The target was a NADAR family protein from Actinomycetes.

Target sequence: MDTTETTETKAAATAQARSAGPADGPRSVAELTAAAARGERLKYVYFWGHQPPRGGGGVGASCFSQWWPSPFSVDGTVYATAEHWMMAGKARLFGDAEAEARAIAATHPKQAKDAGRSVRGFDDELWRRHRFDLVVEGSVHKFAQDPELCAYLLGTGDRVLVEASPLDRIWGIGLAADDEAAQDPARWRGLNLLGFALMEARQRLAETGQGAGAAGSAR

Starting nanobody, numbered sequentially along the chain: QVQLVESGGGLVQPGGSLRLSCAASGFNFRMFIINWVRQPPGKGLEWVSGINSDGSYKTYADSVEGRFTIIRDNDKKMVYLQMTSLKTEDTAVYYCARYGGRRDVDGFAHEGQGTQVTVSS

Computed backbone of the complex, before any changes:
Amino acid sequence: MDTTETTETKAAATAQARSAGPADGPRSVAELTAAAARGERLKYVYFWGHQPPRGGGGVGASCFSQWWPSPFSVDGTVYATAEHWMMAGKARLFGDAEAEARAIAATHPKQAKDAGRSVRGFDDELWRRHRFDLVVEGSVHKFAQDPELCAYLLGTGDRVLVEASPLDRIWGIGLAADDEAAQDPARWRGLNLLGFALMEARQRLAETGQGAGAAGSAR
Amino acid sequence: QVQLVESGGGLVQPGGSLRLSCAASGFNFRMFIINWVRQPPGKGLEWVSGINSDGSYKTYADSVEGRFTIIRDNDKKMVYLQMTSLKTEDTAVYYCARYGGRRDVDGFAHEGQGTQVTVSS
Repeated sequence: MDTTETTETKAAATAQARSAGPADGPRSVAELTAAAARGERLKYVYFWGHQPPRGGGGVGASCFSQWWPSPFSVDGTVYATAEHWMMAGKARLFGDAEAEARAIAATHPKQAKDAGRSVRGFDDELWRRHRFDLVVEGSVHKFAQDPELCAYLLGTGDRVLVEASPLDRIWGIGLAADDEAAQDPARWRGLNLLGFALMEARQRLAETGQGAGAAGSAR
Repeated sequence: QVQLVESGGGLVQPGGSLRLSCAASGFNFRMFIINWVRQPPGKGLEWVSGINSDGSYKTYADSVEGRFTIIRDNDKKMVYLQMTSLKTEDTAVYYCARYGGRRDVDGFAHEGQGTQVTVSS
């Protein structure tokens, strides 16, 4: 009897859209702490909330919020914010088409979040394995499809992006930006997954924009 | 330049009707959620109604459900609020808003001057 390798295994390996090369900096609190311990000079951008900066319009760090009004289209579907994307992707991961439709159609990101909370068949371990890459993918679409947002993200250079949310220990650091502990990654109370996902998206977008017409020259 | 320009307000008696309009320009209107929010005299902003990008899903505050209808026309870049059975409590400045932007209740932004609705006998 022959046992054949499953198509799922090959498709998963081929379809995984990992970064074209290694990450250009830390992508976890552990990596960030290790870089700091080696004496690497780290610069931070703190963000929390989806309100514009005081004193007027324009794009600021609030655009990094999953709730920022940043509609984008993927395969003909419009996602009104990155939260709509994340919650629809969560519902899709668990095969809950009804929750997926509610997340996409929601007229407020809070309602999209609520649809994601109602996903049937939720398995926390499966979600933990997939949530980071899902948010990276959504962030690439969000920032690629709005030139002003893309310019802002790329303009952060190699800075560490930090969601200074005192309430969120998964996507943020569990601390406000003005907390002294926020300046020391070893003291963070959260994983900062959103900050690191944005940094991964930033790298991918920079690599895409650098591929055309680049002339290599020695200096 | 982003613009949202409200119109159609006025003075009406209780039980009356009005249709508010919102003309949008300077952004990719058809991809955005659009909301109506209102500011009653001496109070902060309160959410009234929302409509998703293709108009397939509409939401209403409990206080207006059954009386107000939100409609969008993506080709004309317009949103409307059809108001019927108006009550004195509906007196407010009405704004159309993209979600987000300047600080407001629940993150709604208004970018226009609004349109005054006054319901009084």

None of these nanobodies was made or assayed, so every structure and binding effect is a prediction.

We began with Thr59Val, just past the binder's CDR2 loop, where Thr59 rested against the target's Thr107 and hydrogen-bonded to it. In silico, this candidate performed about the same as the starting design. Valine, similar in shape but without a hydroxyl, kept the packing and lost the bond, which suggested that the bond added little. The starting design remained the parent sequence, the best so far and the basis for further substitutions.

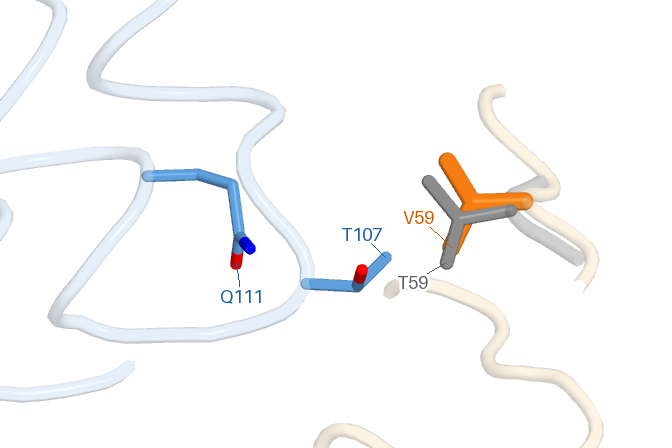
Thr59Val is shown by the target's Thr107 and Gln111, with the old side chain gray, the new one orange and target residues blue. Dashes in these pictures mark polar contacts in a single prediction; the text goes by what most predictions agree on, which may be fewer bonds.

The next candidate combined Tyr99Trp and Asp104Tyr in CDR3. Tyr99 lay against the target's His50, Trp67, Pro69, His108 and Pro109, while Asp104 had no consistent partner. The pair was expected to reduce affinity and was dropped. The nanobody could no longer be placed reliably on the target. Tryptophan may have been too bulky for the site, although either substitution could have been responsible.

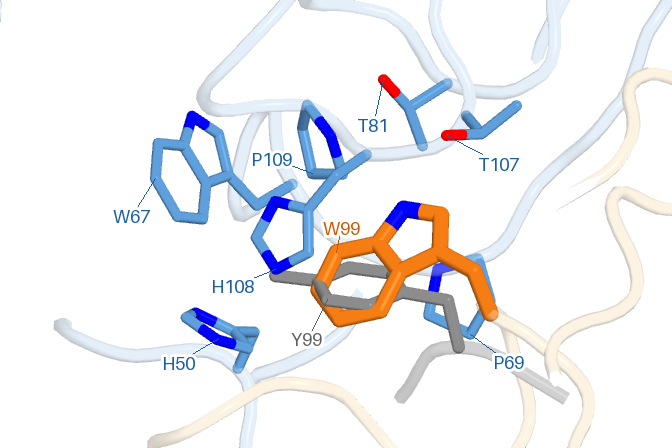
Tyr99Trp is shown among target residues including His50, Trp67, Pro69 and His108.

Also in CDR3, Arg102Tyr and Arg103Asp replaced neighboring arginines, neither of which made lasting contact with the target. This candidate outperformed the parent sequence by a wide margin in silico, and both substitutions were carried forward. The binder settled into a shifted position, with Tyr102 grazing the target's His108 and Gln111, Asp103 just reaching its Lys110, and Tyr99 now meeting its Pro52. Removing positive charge near that lysine plausibly eased repulsion, but such light contacts did not fully explain the gain, and neither substitution could be credited alone.

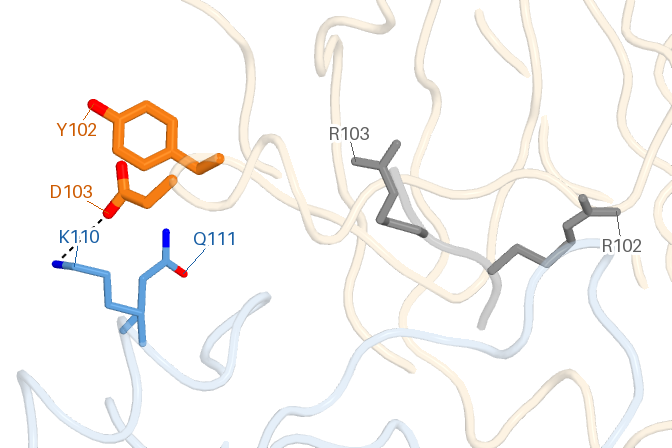
Arg102Tyr and Arg103Asp appear near the target's Lys110 and Gln111, with the old binder superimposed on the new pose.

In CDR2, Ile51Val was paired with Ser53Asp. Ile51 had only brushed the target's Thr107, and Ser53 its Val78. The combination was expected to hurt badly and was not kept. No dependable binding arrangement emerged. One possible cause was the cost of stripping water from a charged aspartate beside the target's nonpolar valine.

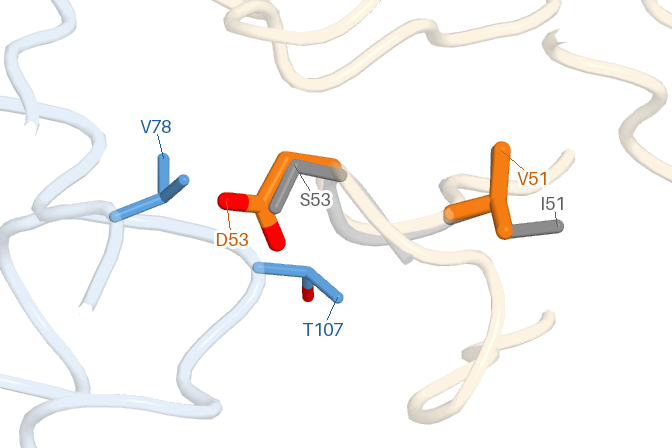
Ser53Asp and Ile51Val are overlaid on the earlier pose, beside the target's Val78 and Thr107.

Ser53Leu came next, together with Tyr99Phe. The serine sat at the edge of the target's Val78, and the tyrosine by now leaned on its Pro52, Trp68 and Pro69. This candidate severely underperformed in silico, and its position on the target was uncertain. Leucine might have crowded a spot suited to a small residue, or the tyrosine hydroxyl might have mattered. The parent sequence stayed as it was.

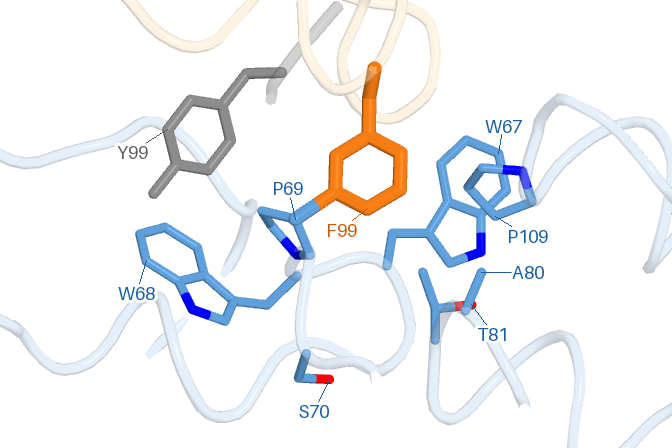
Tyr99Phe is shown with target residues including Trp67, Trp68 and Pro69.

Tyr99Leu then changed that CDR3 tyrosine alone, removing the ring that met the target's Pro52, Trp68 and Pro69. It was expected to reduce affinity, so tyrosine stayed. The binder moved, bringing leucine against the target's His50, Pro69 and Pro109. Aromatic rings stack well on prolines, and a smaller, branched side chain probably fitted this surface less well.

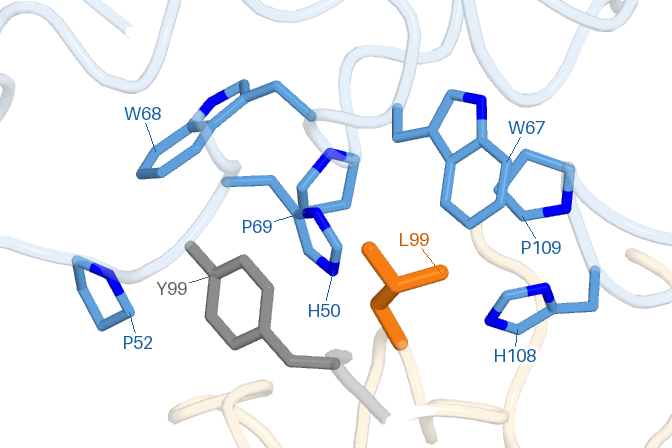
Tyr99Leu is shown amid target residues including His50, Pro52, Trp68, Pro69 and Pro109.

One position along, Gly100Ser added a side chain where glycine had lightly touched the target's His108. The candidate underperformed in silico and was set aside. In a shifted pose, serine skimmed the target's Pro52 and Pro69. The binder's Asn52 gained packing against Ala105, and its Tyr99 reached Pro109 and hydrogen-bonded to the Trp67 backbone. However, Tyr99 left the target's Pro52, and the binder's Phe32 left Pro69. Glycine may have allowed a loop shape that kept those rings seated.

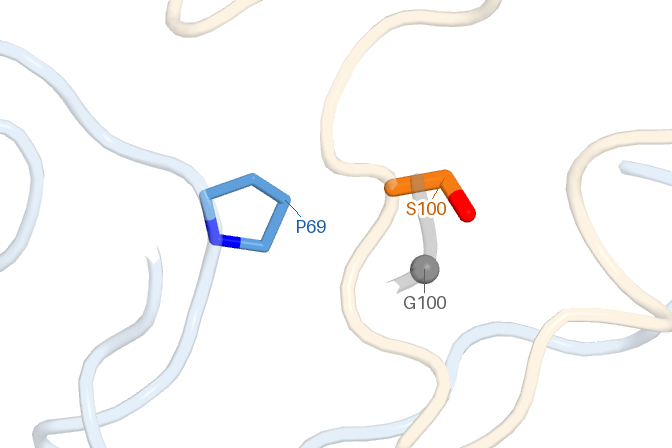
Gly100Ser appears beside the target's Pro69, with the old binder aligned to the new pose.

Another candidate joined Ile51Thr in CDR2 with Gly107Gln in CDR3. Both old residues made glancing contacts, isoleucine with the target's Thr107 and glycine with its Gln51 and Pro52. These substitutions were expected to hurt, and neither was retained. Thr51 still brushed Thr107, while Gln107 brushed only Gln51. Meanwhile, the binder's Asn52 lost its hydrogen bond to the target's Ala105 backbone, and its Thr59 stopped packing against Thr107, suggesting that the CDR2 side had loosened.

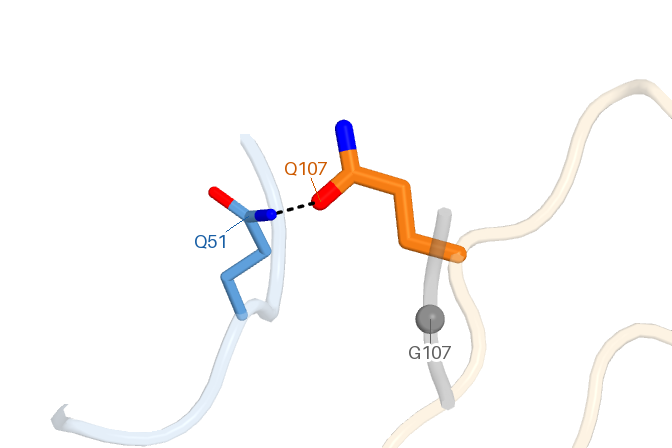
Gly107Gln is shown next to the target's Gln51.

Phe32Thr, in CDR1, was then tried with Gly100Ser. Phe32 lay across the target's Pro69 and Pro71, while Gly100 just reached its His108. The pair was expected to reduce affinity sharply and was discarded, with no trustworthy pose to inspect. Since Gly100Ser alone had cost less, losing the ring over those prolines probably added to the damage.

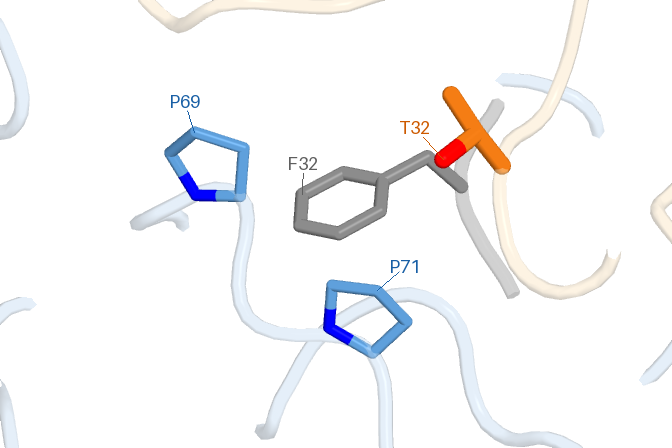
Phe32Thr is shown facing the target's Pro69 and Pro71.

At opposite ends of CDR3 came Arg98Met and Ala109Asp. Arg98 had marginal contact with the target's Pro69, and Ala109 nestled against its Pro52. In silico, the candidate greatly underperformed the parent sequence and went no further. Its binding geometry was unresolved. Aspartate may have been a poor partner for the nonpolar proline, or the arginine may have supported the loop.

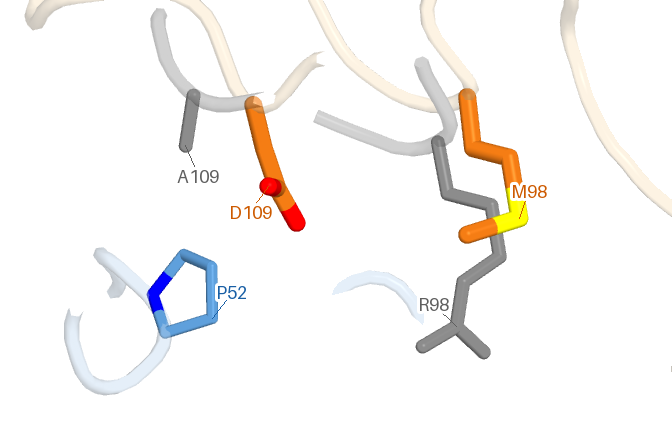
Ala109Asp and Arg98Met are shown with the target's Pro52.

Ile33Asp in CDR1 was accompanied by Asp106Ser in CDR3. Ile33 fitted against the target's Ala80 and Thr107, whereas Asp106 only skirted its Gln51. Together they were expected to hurt a great deal, so the parent sequence stood. No reliable complex was predicted. Putting a charge into a hydrophobic contact seemed a likely cause, though the serine's share was unknown.

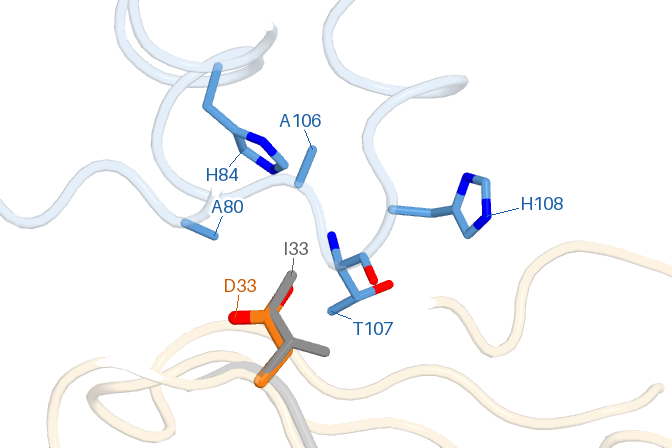
Ile33Asp is overlaid on the earlier pose, near target residues including Ala80, His84 and Thr107.

The following candidate carried Asp103Thr and Gly107Pro, both in CDR3. Asp103 had been at the fringe of the target's Lys110, and Gly107 at the fringe of its Gln51 and Pro52. The pair was expected to enhance affinity, and this became the parent sequence. Thr103 now packed against Lys110, and Pro107 against His50, Gln51 and Pro52. Between them, the binder's unchanged Asp106 formed hydrogen bonds to the target's His50 and His108 and rested against the latter. Proline restricts the backbone and may have held the loop in a favorable shape, but its effect was not separated from the threonine's.

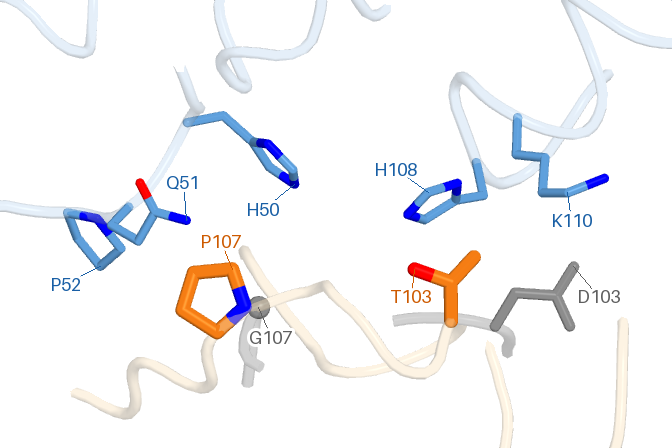
Gly107Pro and Asp103Thr are shown with the target's His50, Gln51, Pro52, His108 and Lys110.

Back in CDR2, Tyr57Ser removed a large ring that had leaned on the target's Ala105. This substitution was expected to help, and it joined the parent sequence. Serine kept the contact and added a hydrogen bond to the Ala105 backbone. Its short side chain probably put a hydroxyl where the much longer tyrosine could not.

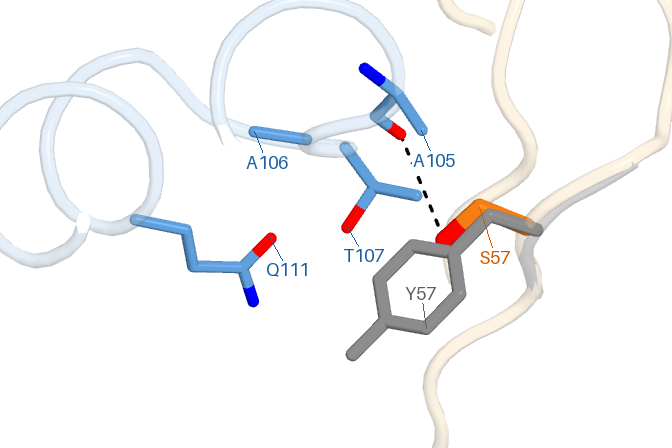
Tyr57Ser is shown beside the target's Ala105, Ala106, Thr107 and Gln111.

Phe27Tyr in CDR1 was next combined with Ser56Gly in CDR2. Phe27 had no regular partner on the target, and Ser56 grazed its Ala105. The candidate underperformed in silico and was dropped. Tyr27 made faint contact with the target's Gln145 and Pro147, Gly56 had no stable contact, and the binder's Asp106 lost its packing against the target's His108. Glycine may have made CDR2 too flexible, although the tyrosine could also have contributed.

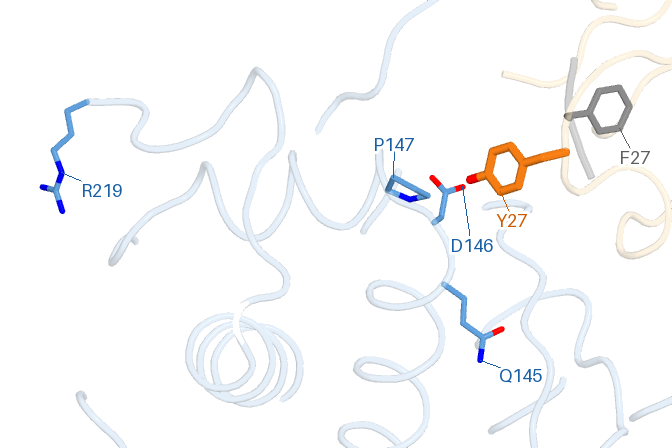
Phe27Tyr is shown near the target's Gln145, Asp146, Pro147 and Arg219.

Phe27Tyr appeared again with Lys58Arg, at the end of CDR2. In the parent sequence, Phe27 still lacked a steady contact, and Lys58 lightly touched the target's Thr107. This pairing was expected to reduce affinity and was not adopted. Tyr27 hydrogen-bonded to the target's Gln145 backbone, Arg58 kept the light touch on Thr107, and the binder's Tyr102 gained contact with the target's Lys110. These contacts did not explain the decline.

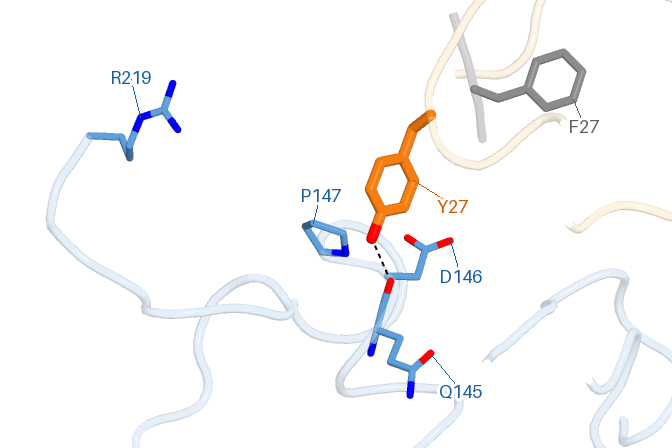
Phe27Tyr in this candidate is drawn with the target's Gln145, Asp146, Pro147 and Arg219.

Tyr99Arg and Asp106Arg then placed arginines in CDR3. Tyr99 had rested on the target's Pro52 and Pro69, and Asp106 had bridged its His50 and His108. The candidate underperformed drastically in silico and was discarded. It had no well-defined placement on the target. Losing both the aromatic ring and the hydrogen-bond acceptor, while adding positive charge, probably undermined the loop's fit.

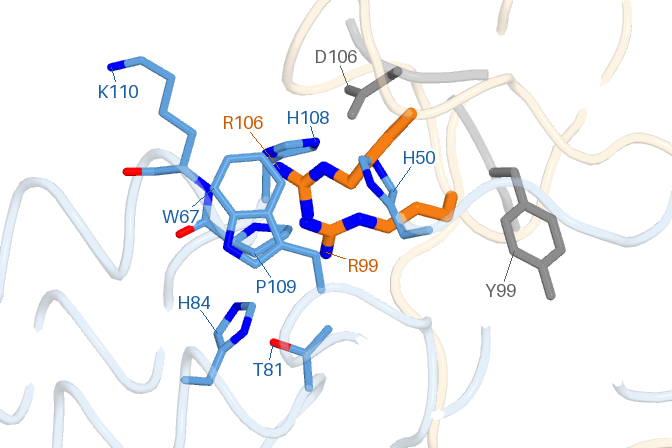
Tyr99Arg and Asp106Arg are overlaid on the earlier pose, among target residues including His50, Trp67, His108 and Lys110.

Asp106His altered only the aspartate that bonded to the target's His50 and His108. It was expected to hurt, and aspartate was retained. The histidine lay against the target's Pro52 instead, while the binder's Tyr102 lost its packing against His108 and Gln111 and its hydrogen bond to Gln111. The aspartate thus appeared both to engage the target's histidines and to position the surrounding loop.

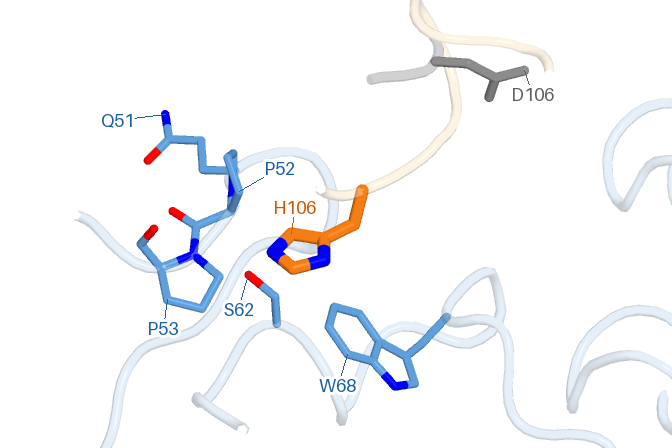
Asp106His appears near target residues including Gln51, Pro52 and Trp68, with the old binder superimposed on the new pose.

In CDR1, Met31Thr was paired with Ile33His. Met31 stretched across the target's Pro71, Phe72, Ser73 and Val78, and Ile33 met its Ala80 and Thr107. These substitutions were expected to reduce affinity greatly, and neither was kept. The prediction gave no credible bound arrangement. Both exchanged hydrophobic side chains for more polar ones, which probably suited this patch poorly, though their effects could not be told apart.

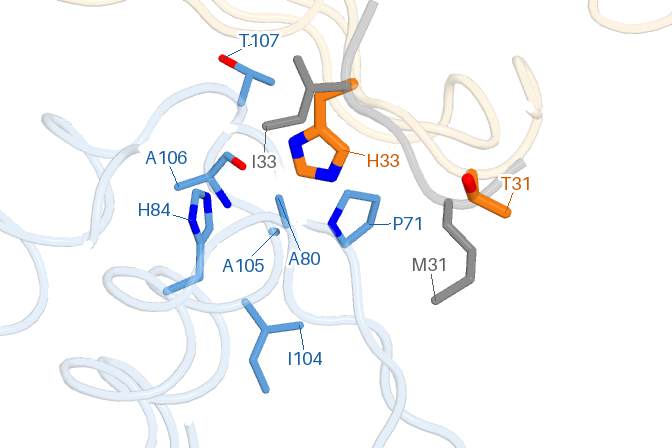
Ile33His and Met31Thr are shown with target residues including Pro71, Ala80, His84 and Thr107.

The best design overall therefore carried Tyr57Ser, Arg102Tyr, Arg103Thr (by way of aspartate) and Gly107Pro. It far outperformed the starting nanobody in silico, and its interface was predicted with confidence.

Final sequence: QVQLVESGGGLVQPGGSLRLSCAASGFNFRMFIINWVRQPPGKGLEWVSGINSDGSSKTYADSVEGRFTIIRDNDKKMVYLQMTSLKTEDTAVYYCARYGGYTDVDPFAHEGQGTQVTVSS

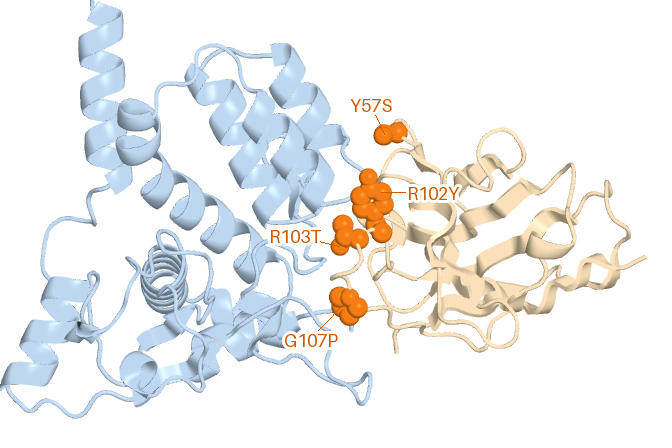
The whole final complex shows the target in pale blue and the binder in pale orange, with side chains that differ from the start as orange spheres.

Taken together, the predictions favored a hydrophobic CDR1, with Met31, Phe32 and Ile33 covering the target's surface around Pro69, Pro71, Val78 and Ala80. In CDR2 they favored compact polar side chains, Asn52 and Ser57, bonded to the target's Ala105 backbone, while position 59 accepted threonine or valine. In CDR3, the preferred arrangement set Tyr99 against the target's Pro52 and Pro69, Tyr102 against its His108 and Gln111, and Thr103 against its Lys110. Asp106 bridged the target's histidines, and the compact, nonpolar Pro107 and Ala109 sat by its Pro52.

The predictions argued against replacing the binder's Tyr99, Gly100 or Asp106. With less certainty, because those substitutions came in pairs, they also disfavored polar residues at positions 31 to 33, larger side chains at 53, replacement of Phe27 or Ile51, a charge at 109, and arginines at 102 and 103 near the target's Lys110.